# Interface mutations in a nanobody designed against DsrE

Target, the sulfur reduction protein DsrE from Actinomycetota (possibly one domain of it): MSEPIKFCAVVSQPPIGTRDSLEILRFSLGLTLLGSHVVEIHAILEGDGVFHALNELPEKVHGRDTSRLSVVDGIDFDMLVYVVQEDLVARGLSEEDLVEGVKVIPASQVAEIVSQAKTTHYL

Starting binder, a 121-residue nanobody (VHH): QVQLVESGGGLVQPGGSLRLSCAASGIIISIHAVGWYRQAPGKQRELVARSLNDGDEKYADSVKGRFTISRDNDKSTVYLQMNSLKPEDTAVYYCNIFESDLGSGDYRRSWGQGTQVTVSS

Co-folded model of the target and the binder:
Amino acid sequence: MSEPIKFCAVVSQPPIGTRDSLEILRFSLGLTLLGSHVVEIHAILEGDGVFHALNELPEKVHGRDTSRLSVVDGIDFDMLVYVVQEDLVARGLSEEDLVEGVKVIPASQVAEIVSQAKTTHYL
Amino acid sequence: QVQLVESGGGLVQPGGSLRLSCAASGIIISIHAVGWYRQAPGKQRELVARSLNDGDEKYADSVKGRFTISRDNDKSTVYLQMNSLKPEDTAVYYCNIFESDLGSGDYRRSWGQGTQVTVSS
Repeated sequence: MSEPIKFCAVVSQPPIGTRDSLEILRFSLGLTLLGSHVVEIHAILEGDGVFHALNELPEKVHGRDTSRLSVVDGIDFDMLVYVVQEDLVARGLSEEDLVEGVKVIPASQVAEIVSQAKTTHYL
Repeated sequence: QVQLVESGGGLVQPGGSLRLSCAASGIIISIHAVGWYRQAPGKQRELVARSLNDGDEKYADSVKGRFTISRDNDKSTVYLQMNSLKPEDTAVYYCNIFESDLGSGDYRRSWGQGTQVTVSS
């Protein structure tokens, strides 16, 4: 009985103005569409990366998609999106500021999630 | 060119049923994720149901047990069976298809024009 391949992305860079964060979230979303028995996608938003999950992040800036679409679509397709609690607090944010479906986790849980993944990409 | 045409909406009393259809042309639906979204006046578009390439299904909590997504690959059609309808289900319903190109990491969302569902006594 095969288990899905666990893939993790750790996103530390803010949205808007950073192409690398947008690209990895779009790639992770594309992998999710393969199906839950093939891949399991974990996206950890830490540091300034927490802003990718804001409710009020616009869908487009200057005609280009923002990471809000990738986070929201990813959750709809079972991408597991985590936001680090300490980084939210440090920025004056709370869970009510975030899109529905994200998981707020303590920073101490990040290493556990990363250790269980077959591969992890840091941005 | 991908075209999605929704049909089957209408006015129905609470407790009634409707079956929405989404006819797709220009695309092979068997290899893509498909879904239904809805948007009520003054609200954001929300996921109602979606089906992944492997057939895995997900439903909004508010519709679980009442709505069923399905597809007929031979007819290139996506369906939403809606039972036990409530006034809160009143919205425009949109069909969508997610295309993914894993080689490039790109994806595309295709949308239909929407079909109105109104549930009122």

The site on DsrE comprised a largely hydrophobic helix face running from Glu23 to Leu33, the loop after it at Gly35 and Ser36, and an acidic patch where Asp73, Asp76 and Asp78 surrounded Phe77. In the starting complex, the nanobody's CDR3 lay along the helix, CDR2 met the loop and the acidic patch, and framework residues Tyr37 and Leu47 touched target Asp76. Numbering is sequential along each chain and follows no antibody scheme.

All structures and effects on binding reported here were computed rather than measured. Each trial mutated the best design so far, called the template, and was compared with it.

## The surface around target Leu33 and Phe77

In trial 1, our calculations indicated that A33T+N53I+D56S+G105S disfavored complex formation. In the template, Ala33 rested on target Phe77 and Asp56 hydrogen-bonded to target Ser36, while Asn53 and Gly105 only grazed the helix. The variant could not be placed reliably, so the loss could not be traced to any one mutation.

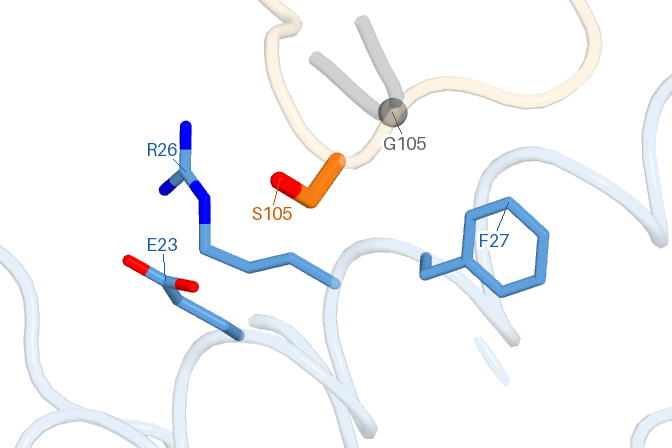
G105S near target Glu23, Arg26 and Phe27, with the old residue in gray, the new in orange and the target's residues in blue. Each close-up shows one of several predicted models, with close polar atoms joined by dashes; the text goes by what most predictions agree on, which may be fewer bonds.

F98W+L102N, in trial 2, appeared inconsequential for predicted binding and was not kept. Trp98 retained the packing of Phe98 against target Leu33 and Phe77, but not Asp73. Leu102 had covered target Gly30, Leu31 and Leu34, whereas polar Asn102 merely brushed Leu34. A new backbone hydrogen bond from binder Tyr107 to target Arg26 may have offset these losses.

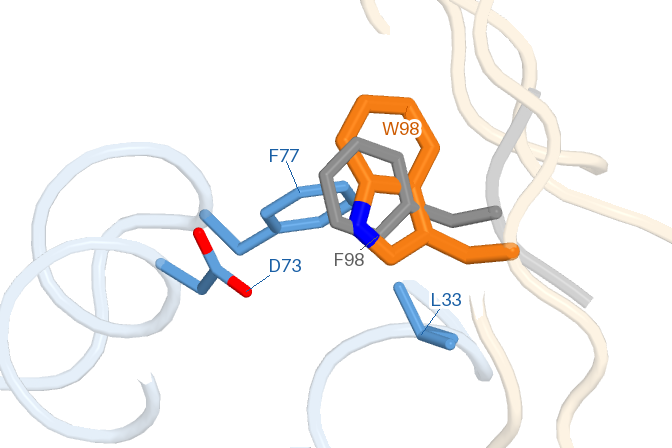
F98W with target Leu33, Asp73 and Phe77.

In trial 3, the sequence containing L52I was predicted to bind more tightly, and it became the template. Leu52 in CDR2 had packed only against target Phe77, but Ile52 also reached Leu33 and Gly35. Moving the side chain's branch closer to the backbone probably improved its fit to this nonpolar surface, enough to outweigh the lost hydrogen bond and packing between binder Asp54 and target His37.

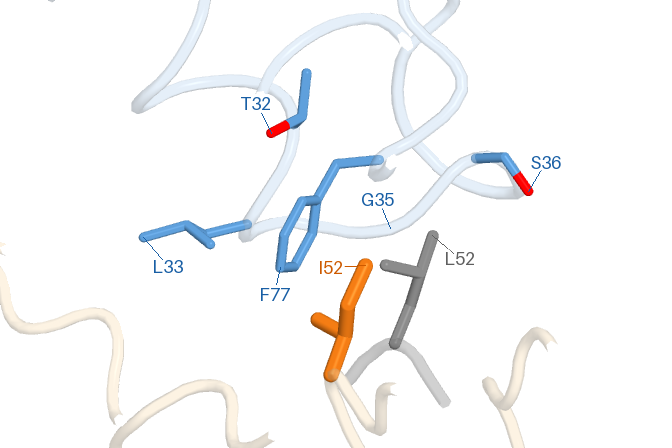
L52I with target Thr32, Leu33, Gly35, Ser36 and Phe77.

## The acidic patch and its surroundings

For trial 4, calculations indicated that R50Y+D56L+Y107N+R109H strongly disfavored complex formation. Binder Arg50 had formed a salt bridge with target Asp78, hydrogen-bonded to the Asp76 backbone and lain against Phe77. Arg109 had paired with target Asp73 and Tyr107 had engaged target Arg26, while Asp56 only skimmed the loop. No dependable model of the variant complex emerged, but removing positive charges opposite an acidic surface was a plausible cause.

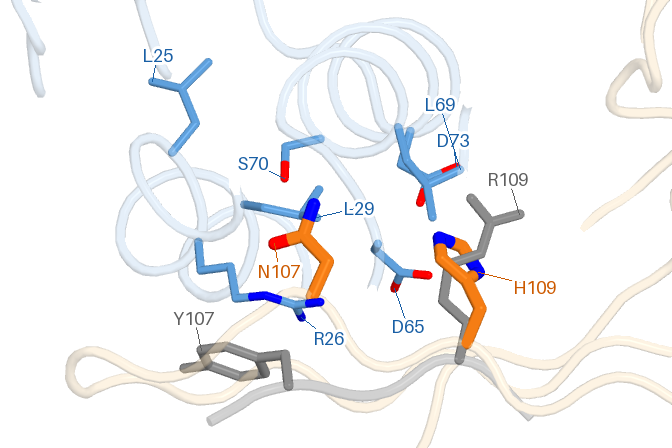
Y107N and R109H, with the variant laid onto the earlier pose, near target Arg26, Leu29, Leu69 and Asp73.

F98D+R109L, in trial 5, appeared highly detrimental to predicted binding. Phe98 in CDR3 had nestled among target Leu29, Leu33, Asp73 and Phe77, and Arg109 had bridged to Asp73. The variant's placement was uncertain. Presumably it suffered from setting a carboxylate against nonpolar and acidic neighbors while also removing a nearby positive charge.

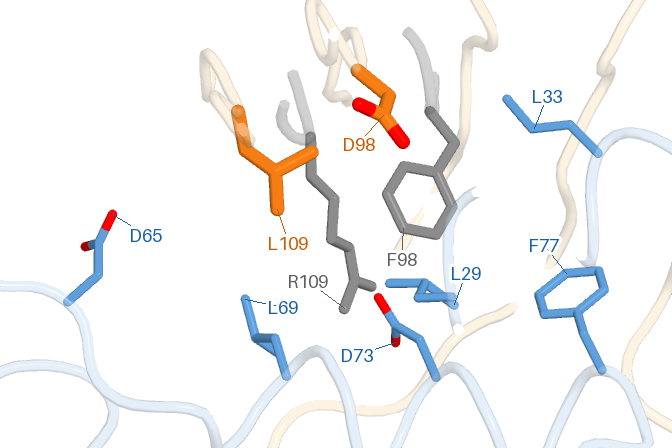
F98D and R109L with target Leu29, Leu33, Asp73 and Phe77.

In trial 6, the sequence containing R50Y+D56E was predicted to bind more loosely. Tyr50 still lay against target Phe77 but lacked the arginine's bonds to Asp76 and Asp78. Glu56 packed against target Gly35 and Ser36 and hydrogen-bonded to the latter, yet its charge sat close to Asp78. Binder Lys58 gained packing on Asp78 but lost its hydrogen bond to the target Ile75 backbone, and Ile52 parted from Phe77. A poorer charge match likely outweighed the new contacts.

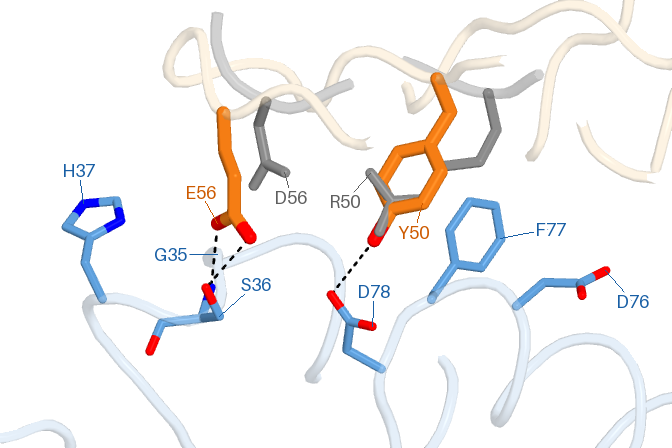
D56E and R50Y with target Gly35, Ser36, Asp76, Phe77 and Asp78.

## The helix face and the interface rim

In trial 7, our calculations indicated that G103L was neutral toward complex formation, and the template stood. Neither glycine nor leucine at this CDR3 position made lasting contact with the target, so the added hydrophobic group probably had nothing to bury itself against.

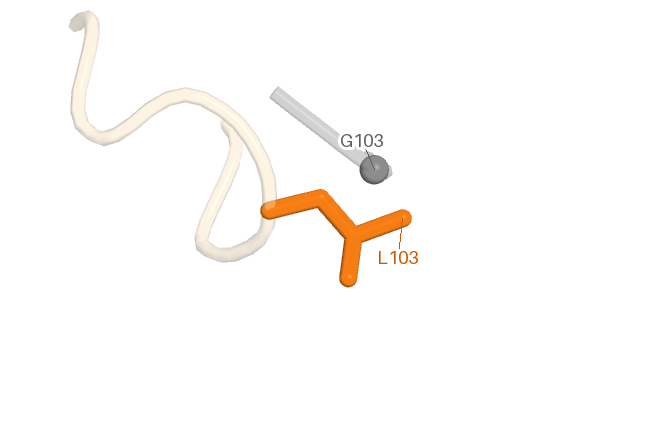
G103L, with no target residue close enough to be drawn.

A33V+R108E, in trial 8, appeared detrimental to modelled binding. Val33 in CDR1 added target Leu33 to the alanine's contact with Phe77, and binder Asn53 gained a hydrogen bond to the Leu33 backbone, but Ile52 lost its hold on Phe77. Binder position 108 had no persistent contact in either form. Crowding by valine or the more negative overall charge could have been responsible.

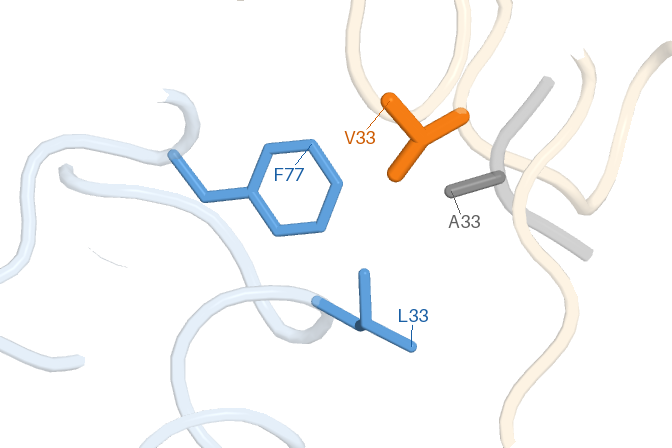
A33V with target Leu33 and Phe77.

In trial 9, the sequence containing A33P+L102M+G103L+G105L was predicted to bind more tightly, and all four mutations were carried forward. Pro33 kept the contact with target Phe77. In the preceding template, positions 102, 103 and 105 had no stable contacts; now Met102 lay on target Phe27 and Gly30, and Leu105 on Arg26 and Phe27, while Leu103 remained free. Binder Tyr107 gained hydrogen bonds to the backbone of target Arg26 and Gly30, and Arg109 added a salt bridge with target Asp76. Fuller nonpolar coverage of the helix was a likely contributor, although no mutation could be credited alone.

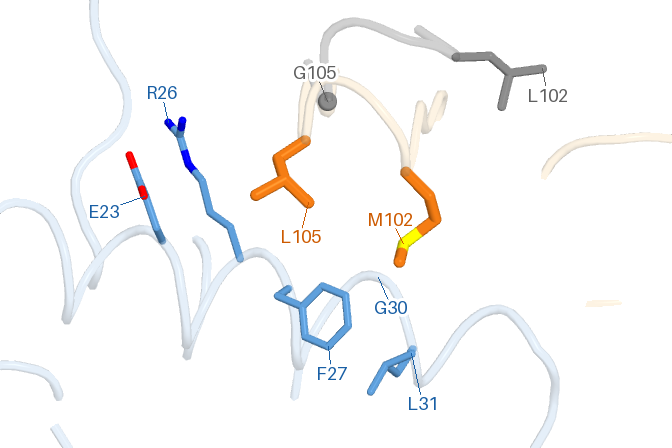
L102M and G105L, with the old binder laid onto the new pose, near target Arg26, Phe27, Gly30 and Leu31.

For trial 10, calculations indicated that I31E+G55E+E99Q+D106T favored complex formation, and this variant became the template. These positions, spread across the three CDRs, made no consistent contact with the target before or after mutation. The contacts therefore did not explain the gain.

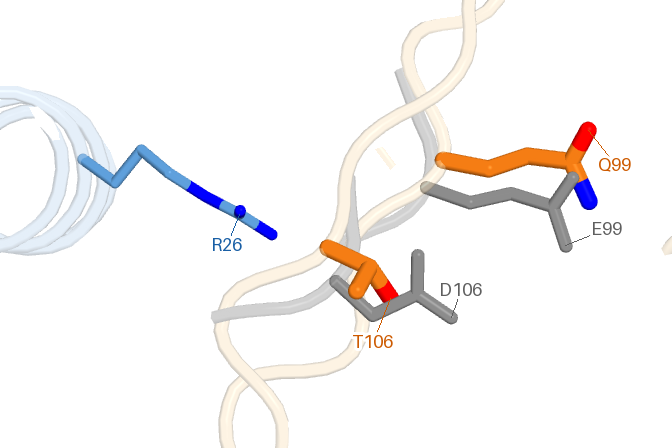
D106T and E99Q with target Arg26.

F98K+S104N+Y107R+R109S, in trial 11, appeared severely detrimental to predicted binding. Lys98 formed a salt bridge with target Asp73 and still touched Phe77, but gave up the phenylalanine's packing on Leu29 and Leu33. Arg107 kept only target Leu29, losing the tyrosine's hydrogen bonds and packing at Arg26 and Gly30. Ser109 lost the salt bridges to target Asp73 and Asp76, and position 104 stayed out of contact. Binder Tyr37 also released Asp76, although Pro33 reached Leu33. The new ion pair seemingly could not repay such widespread losses.

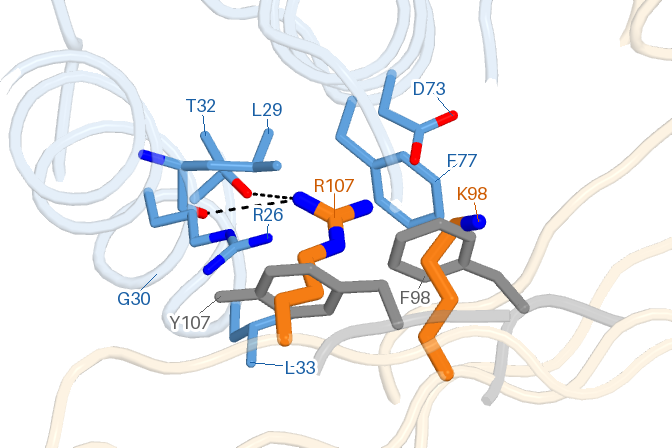
Y107R and F98K with target Arg26, Leu29, Gly30, Leu33, Asp73 and Phe77.

In trial 12, the sequence containing P33S+L105M was predicted to bind more loosely. Ser33 touched target Phe77 as proline had, and Met105 extended the leucine's contact with target Phe27 to Glu23 and Arg26. The contacts thus did not account for the decline. One possibility was that proline's rigid, nonpolar ring suited the position beside Phe77 better than a hydroxyl did.

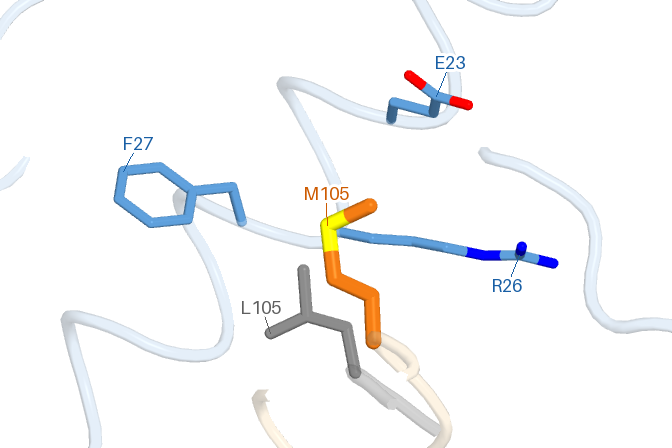
L105M with target Glu23, Arg26 and Phe27.

In trial 13, our calculations indicated that R50Y+S100I+Y107M+R109F greatly disfavored complex formation. Ser100 had only grazed target Leu33, but Arg50 and Arg109 had paired with the target's aspartates, and Tyr107 had hydrogen-bonded to the helix backbone. The variant had no trustworthy binding geometry. Its uncharged replacements could not form those salt bridges, which may explain the loss.

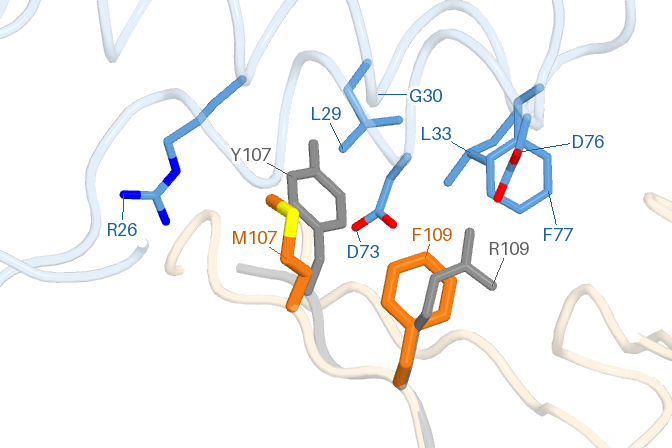
Y107M and R109F, with the variant laid onto the earlier pose, near target Arg26, Gly30, Asp73 and Asp76.

D101N+Y107Q, in trial 14, appeared beneficial to predicted binding and was adopted into the template. Gln107 preserved the hydrogen bond to the target Arg26 backbone and the packing on Leu29, while shedding the tyrosine's other contacts. Binder position 101 stayed clear of the target. Elsewhere, Pro33 gained target Leu33 and Leu105 gained target Glu23. A slimmer hydrogen-bond donor may have let the binder settle against the helix, though removing the charge of Asp101 could also have helped.

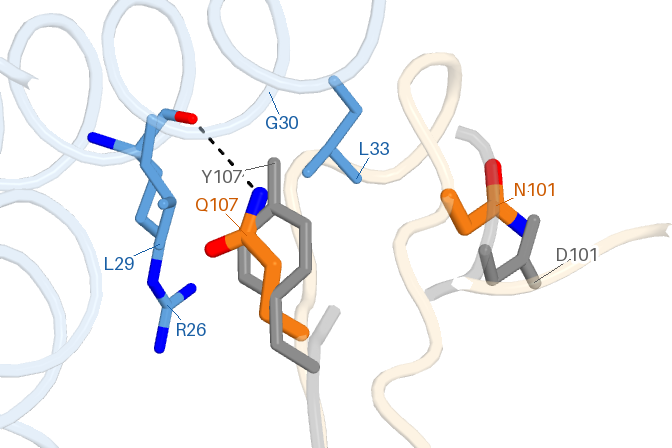
Y107Q and D101N with target Arg26, Leu29, Gly30 and Leu33.

## CDR2 opposite target Asp76 to Asp78

In trial 15, the sequence containing R50L was predicted to bind far more loosely. No reliable complex was obtained, but this lone mutation isolated the importance of Arg50. Leucine can offer nonpolar surface to target Phe77, yet its side chain can neither pair with Asp78 nor donate a hydrogen bond to the Asp76 backbone, suggesting that these polar interactions mattered.

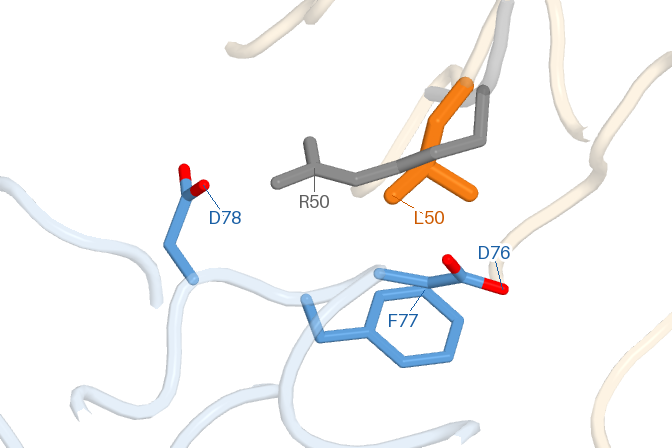
R50L, with the variant laid onto the earlier pose, near target Asp76, Phe77 and Asp78.

For trial 16, calculations indicated that R50V+I52H+D56N+M102L strongly disfavored complex formation. Val50 and His52 each touched only target Phe77, forfeiting the arginine's polar bonds and the isoleucine's packing on Leu33. Asn56 relieved the like-charge pairing with target Asp78 and still bonded to the Ser36 side chain, though no longer to its backbone. Leu102 matched the methionine's contacts, while Leu105 lost a backbone hydrogen bond to target Arg26. Given trial 15, the loss of Arg50 probably contributed.

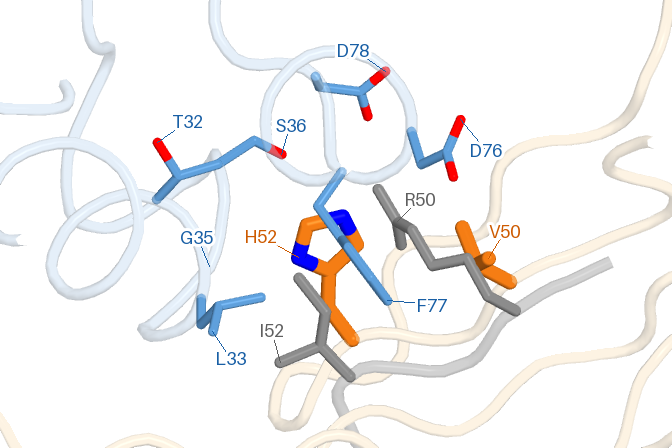
I52H and R50V with target Leu33, Ser36, Asp76, Phe77 and Asp78.

R50K+I52L+S100G+L105P, in trial 17, appeared highly detrimental to computed binding. Lys50 reproduced the arginine's interactions, Leu52 kept target Leu33 and Phe77, and Gly100 gave up only glancing contacts. The binder shifted, however. Leu105 had engaged target Glu23, Arg26 and Phe27, whereas Pro105 lay against Asp65 and Leu69. Binder Arg109 also met Leu69, and Asp56 separated from target Ser36 and Asp78. Proline restricts the backbone and lacks an amide hydrogen, so it may have pulled CDR3 away from the helix, but its effect was not isolated.

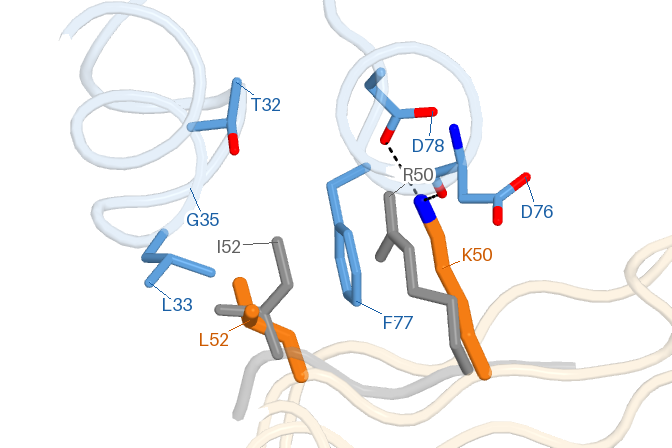
R50K and I52L with target Leu33, Gly35, Asp76, Phe77 and Asp78.

## The whole interface

The best design was that of trial 14, which was predicted to bind far better than the starting nanobody and had a confidently modelled interface. It carried I31E+A33P+L52I+G55E+E99Q+D101N+L102M+G103L+G105L+D106T+Y107Q.

Final sequence: QVQLVESGGGLVQPGGSLRLSCAASGIIISEHPVGWYRQAPGKQRELVARSINDEDEKYADSVKGRFTISRDNDKSTVYLQMNSLKPEDTAVYYCNIFQSNMLSLTQRRSWGQGTQVTVSS

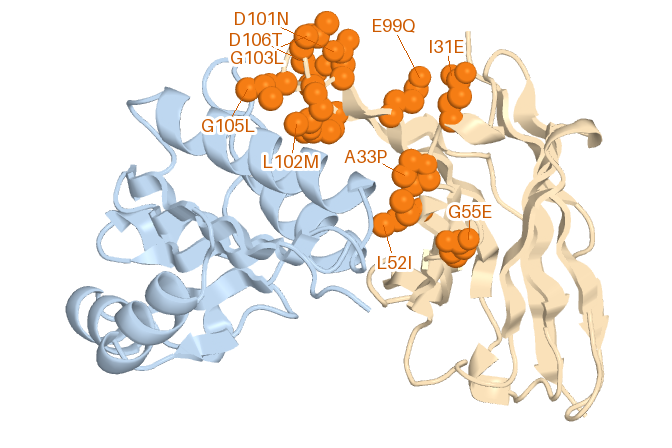
The final complex, with the target in pale blue, the binder in pale orange and the side chains that differ from the start as orange spheres.

At the acidic patch, the predictions favored long, positively charged side chains: binder Arg50 and Lys58 opposite target Asp78, and Arg109 opposite Asp73 and Asp76, supported by framework Tyr37 and Leu47. The evidence was firmest for Arg50, since Arg109 was only replaced alongside other residues and positions 37, 47 and 58 were never varied.

Around target Leu33 and Phe77, they favored a nonpolar cluster of binder Pro33, Ile52 and an aromatic residue at 98, with the benefit of isoleucine seen in isolation. Along the helix, the preferred design placed hydrophobic Met102 and Leu105 on target Phe27, and a hydrogen-bond donor, Gln107, at the Arg26 backbone.

The predictions argued against replacing Arg50 or Arg109. Less directly, because the mutations came in combination, they also argued against a charge at binder position 98, histidine at 52, serine in place of Pro33 and proline at 105. Added contacts alone did not ensure improvement, and every favored variant left the interface arginines and Phe98 in place.